A minibinder against a mycobacterial 13E12 repeat family protein

The binder covers a surface formed by helices and adjoining loops of a 13E12 repeat family protein from Mycobacteriaceae, where nonpolar side chains lie among charged groups and exposed backbone. All structures and outcomes described here are model predictions, not experimental results.

Target sequence: MTSAMVTRDDVFSVLAELAAAQEKLAALPVDGLSAREVLDVLEVRQQLVWADAAVDHKLVARLGELGPEALGGDKVAKVLSHRLRISAEEARQRVADAEVLGPRRALTGEVLEPVMPHVAAAVAEGRVGPDM

Starting binder, 94 residues: SRREIRRNKRRLERLFERLLEDPEVRRDPEFYRIVQYLLERVRNFDENSRDARRRLERVLQFLILALEELGRRYDNERVRRILREVRRIYREVR

The binder meets this surface with its third and fourth helices. Each step makes replacements in the best binder so far, called the template.

The first step is E69->L/R72->E. Binder E69 lies against target M116 and H118 and hydrogen-bonds to the backbone of H118 and V119, while binder R72 rests on H118. Predicted binding is greatly weakened relative to the template. The model cannot place this variant with confidence. Leucine cannot accept the backbone hydrogen bonds, a plausible cause, though the charge reversal may contribute.

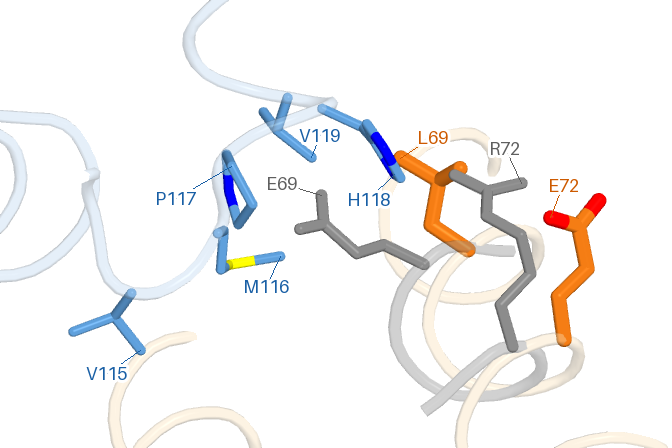
E69->L/R72->E near target V115 to V119, with old side chains gray, new ones orange and target residues blue. In every panel, a dashed line is a polar contact in that particular model; some don't hold up in repeat predictions, and the text doesn't count them.

Q61->E alters a fourth-helix residue with no stable target contact. As for its effect, predicted binding is essentially unchanged. The glutamate finds no partner either, and the template stays.

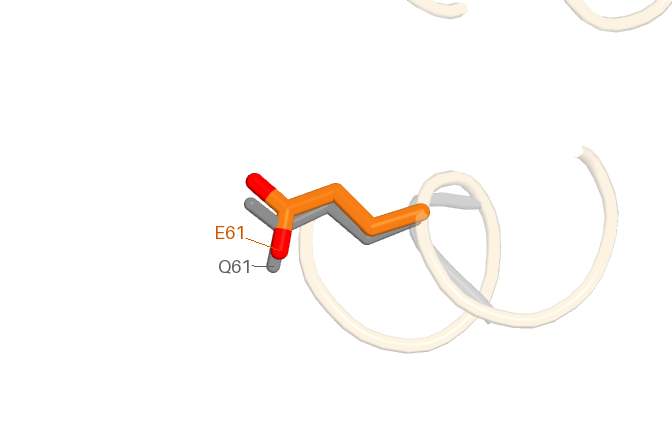
Q61->E, with no target residue near enough to draw.

D46->L/E69->Y pairs a loop residue that makes no lasting contact with the glutamate bonded to the target backbone. Relative to the template, it greatly weakens the modelled association. L46 remains uninvolved. Y69 lies on target M116 and P117 and bonds to the V115 backbone, while binder R73 loses its own bond there. The new arrangement seems a poor substitute for the bonds to H118 and V119.

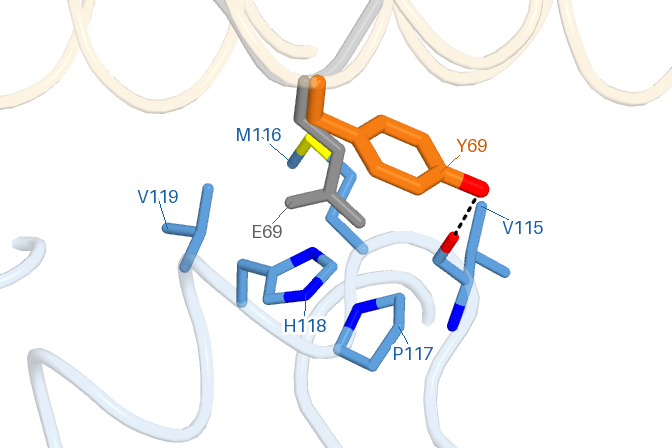
E69->Y near target V115 to V119.

R33->F/R72->G replaces a third-helix arginine that grazes target E99 and V115, and the arginine resting on target H118. With this pair, predicted binding appears enhanced, and the variant becomes the template. F33 settles on target V100, G72 makes no persistent contact, and binder A66 gains target M116. Covering a valine with an aromatic ring could explain the gain, but neither replacement is tested alone.

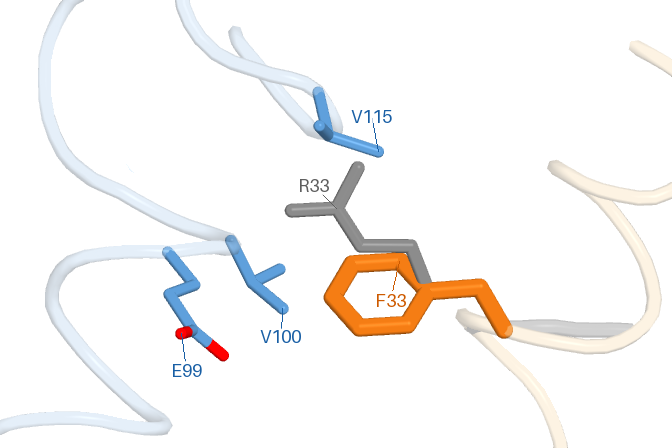
R33->F near target E99, V100 and V115.

Y37->V changes a third-helix tyrosine that lies across target A96, D97 and V100 and hydrogen-bonds to D97. The model suggests that it severely hinders recognition. V37 retains only V100, and binder F62 loses target V128. Valine probably lacks both the reach to cover this helix and the hydroxyl to engage its aspartate.

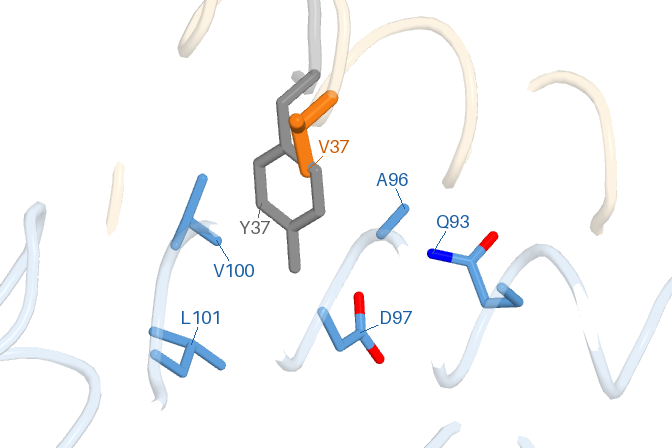
Y37->V near target A96, D97 and V100.

Y37->K/L70->P changes the same tyrosine and a fourth-helix leucine with no regular contact. Compared with the template, the variant falls far behind in predicted binding. K37 touches target V100 and forms a salt bridge with E99, P70 brushes H118, and the binder shifts, losing several third-helix contacts. Loss of the ring and a proline-induced distortion of the helix are both likely costs.

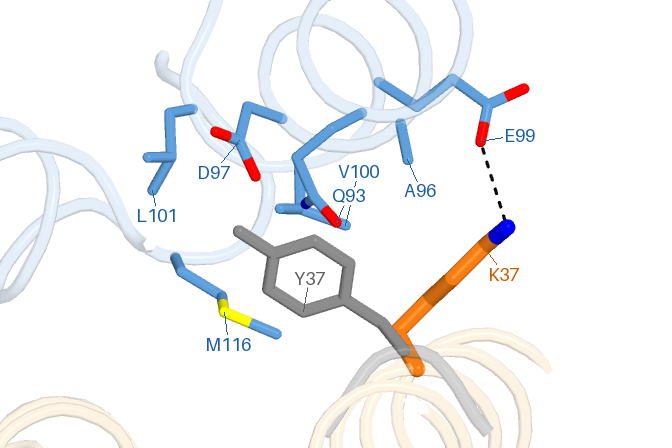
Y37->K near target D97, E99 and V100.

R41->S removes a third-helix salt bridge to target D97. The prediction is weakened binding relative to the template. Serine only skims target Q93, suggesting that this position needs length and positive charge to pair with the aspartate.

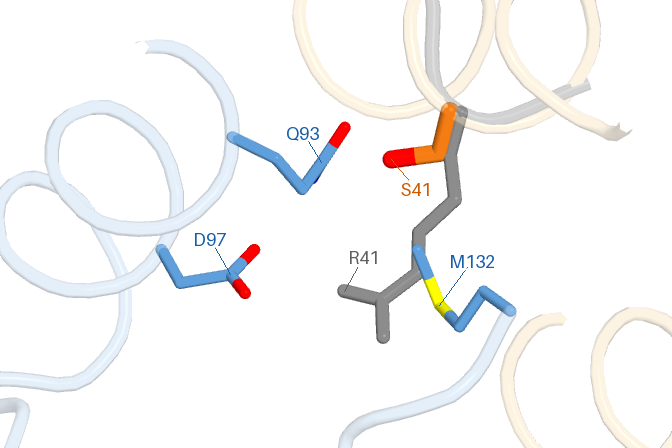
R41->S near target Q93, D97 and M132.

L65->S changes a fourth-helix leucine that sits on target V128. In this case, predicted binding suffers. Serine makes only glancing contact with target V119, A122 and V128, and is probably too small and polar to cover this nonpolar patch.

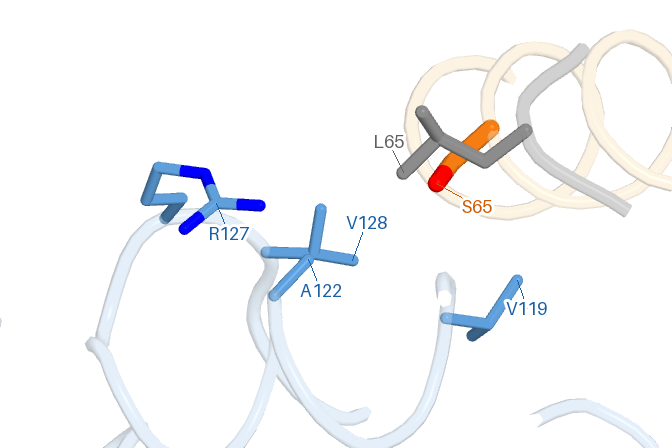
L65->S near target V119, A122 and V128.

P23->E concerns a second-helix residue that does not engage the target. Relative to the template, it scarcely alters the modelled association. The glutamate likewise stays clear of the interface, and the replacement is not kept.

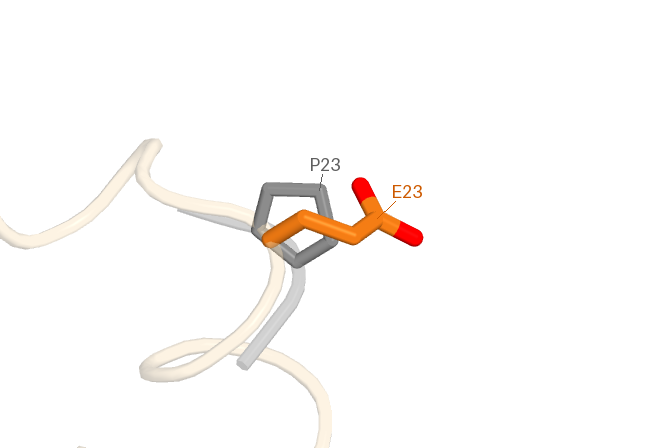
P23->E, with no target residue within drawing range.

E30->F/L65->W replaces a third-helix glutamate that pairs with target R104 and touches V115, along with the leucine on target V128. In its presence, predicted binding appears diminished. F30 keeps V115 but cannot form the salt bridge, while W65 spreads over target A122, R127 and V128. The broader contact may not repay the lost charge pair, or tryptophan may itself fit poorly.

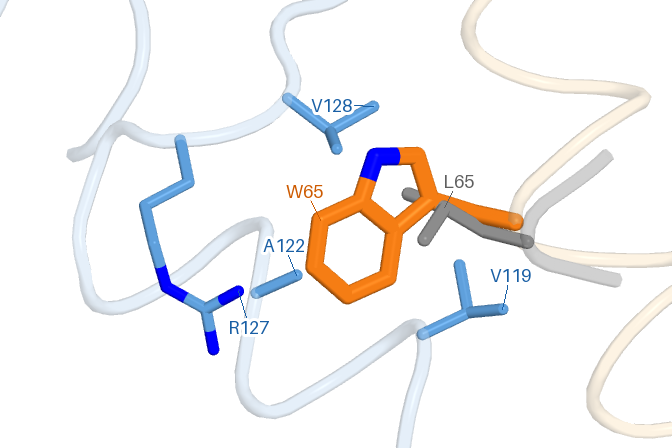
L65->W near target A122, R127 and V128.

N44->M/E69->D changes a third-helix asparagine hydrogen-bonded to target Q93, and the backbone-binding glutamate. The model suggests a severe loss of recognition. M44 touches Q93 without bonding. D69 keeps the backbone bonds and adds one to the target H118 side chain, but binder R41 loses target D97, binder I34 and F62 lose packing, and binder R73 nears the like charge of target R104. The shorter acid may hold its bonds by pulling the binder out of position, although the methionine could share the blame.

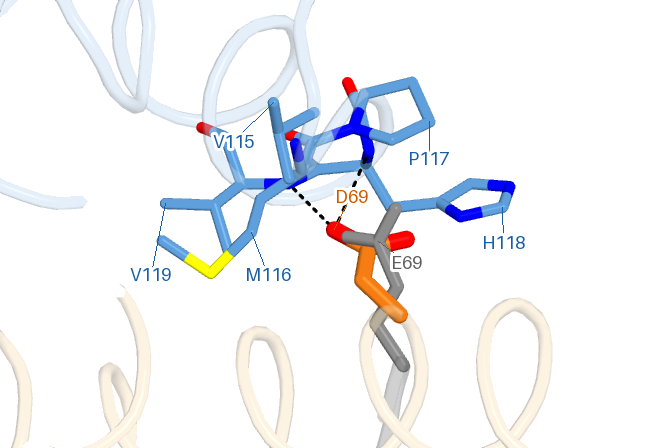
E69->D near target M116, P117, H118 and V119.

N44->Q/L70->Q changes the asparagine bonded to target Q93 and the leucine without a regular partner. Set against the template, this variant is predicted to bind far more weakly. Q44 bonds to target E89 instead, and Q70 just reaches M116. These contacts hardly explain so large a loss; L70 may help hold the binder's own helices together.

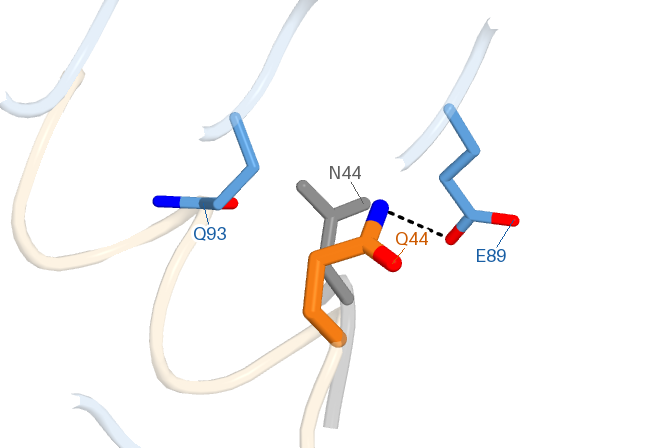
N44->Q near target E89 and Q93.

R41->N/E69->F removes both the salt bridge to target D97 and the glutamate's backbone bonds. The computed outcome is greatly weakened binding. N41 grazes target Q93 and P130, and F69 covers M116 and H118 without bonding. Binder F62 loses target L101 and V128, and binder R73 loses its bond to V115. Packing alone apparently cannot replace these polar anchors.

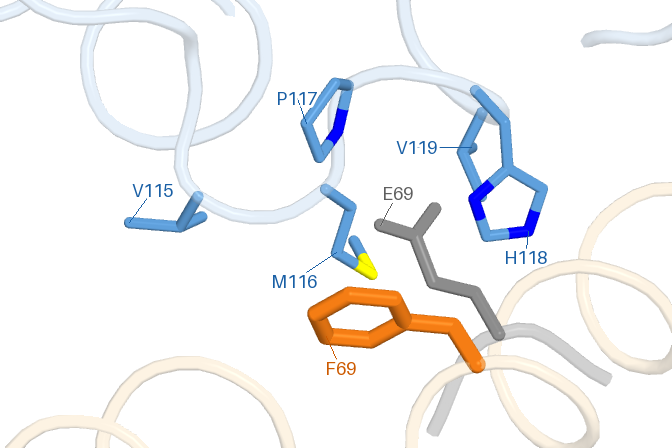
E69->F near target M116 and H118.

V59->L lengthens a fourth-helix residue that has no sustained target contact. Here, predicted binding improves, and the variant becomes the template. L59 reaches target D131, binder R41 gains a salt bridge to that aspartate, and binder R55 settles against D131 and M132. The longer side chain plausibly steadies this target loop within reach of the arginines.

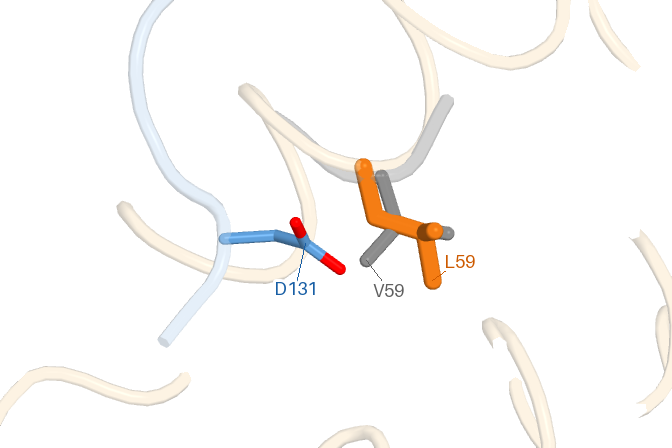
V59->L near target D131.

R58->Y/L65->R acts on the fourth helix. In this template, R58 lies along target G129, P130 and D131 and bonds to the P130 backbone, while L65 lightly touches target V119, A122, R127 and V128. The pair greatly weakens the modelled association. Y58 trades the loop for target W50, R65 approaches target R127, and binder R55 and L59 lose D131. Release of the loop and repulsion between arginines probably both count.

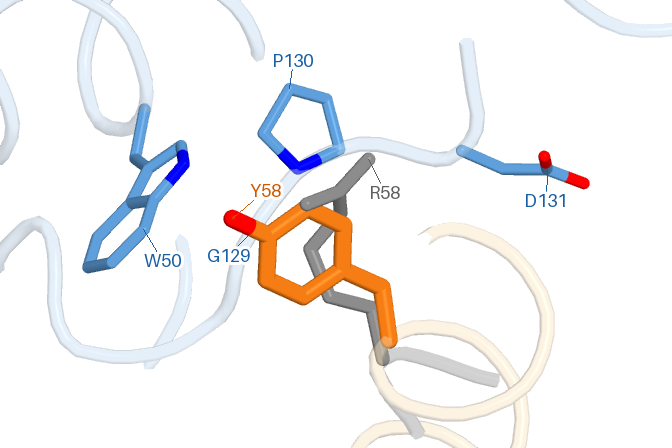
R58->Y near target W50, G129, P130 and D131.

F62->V/L65->K replaces a fourth-helix ring seated on target L101, V119 and V128, and the lightly touching leucine nearby. With these replacements, predicted binding appears sharply diminished. V62 only brushes target V128 and G129, while K65 touches V119 but sits near the positive R127. The likely result is an underfilled hydrophobic patch beside a charge conflict.

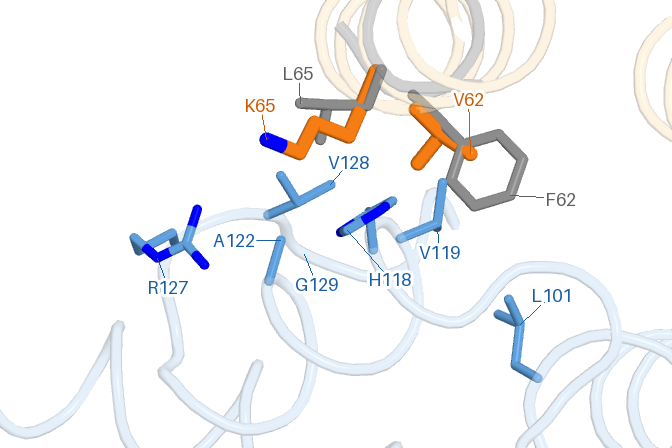
F62->V/L65->K near target L101, V119, R127 and V128.

R55->N shortens the fourth-helix arginine lying on target D131 and M132. The model suggests that it hinders recognition. Asparagine scarcely reaches either residue, binder R41 loses its bridge to D131, and binder R58 loses its bond to P130. The contacts along this loop seem to support one another.

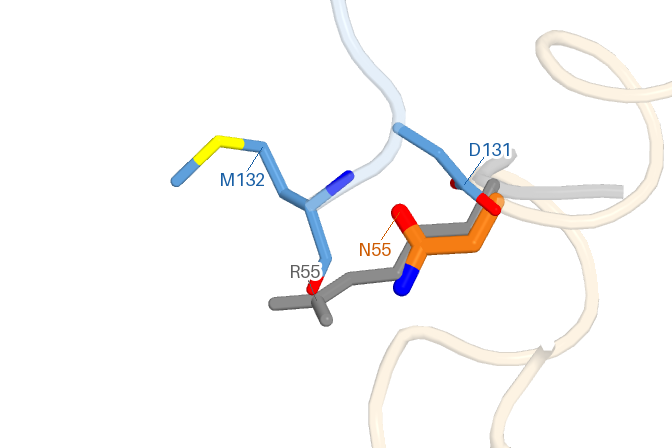
R55->N near target D131 and M132.

The best design carries R33->F/V59->L/R72->G. It is predicted to bind far better than the starting binder, with a confidently modelled interface.

Final sequence: SRREIRRNKRRLERLFERLLEDPEVRRDPEFYFIVQYLLERVRNFDENSRDARRRLERLLQFLILALEELGGRYDNERVRRILREVRRIYREVR

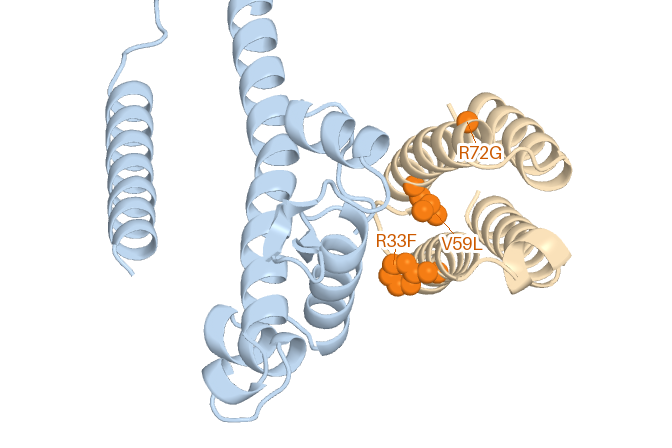
The final complex, with the target pale blue, the binder pale orange and side chains that differ from the start as orange spheres.

The predictions favor a binder that covers the target's nonpolar patches while keeping polar anchors around them. Binder Y37 supplies a ring over target A96 and V100 and a hydroxyl for D97, with F33 and I34 extending the cover across V100, V115 and M116. Binder F62 fills the patch at target L101, V119 and V128, and leucine suits neighboring position 65 better than any alternative tried. Long side chains at binder R41, R55, R58 and L59 hold the target loop from G129 to M132, with R41 bridging D97 and D131.

The favored designs also keep binder E69 on the backbone of target H118 and V119, E30 paired with target R104, and N44 bonded to target Q93, although these positions are tested only in pairs. The predictions argue against shortening the aromatic or arginine anchors, exchanging polar bonds for bulk, putting positive charge near target R127, and placing proline within the fourth helix. Added acids at binder positions 23 and 61 make little predicted difference.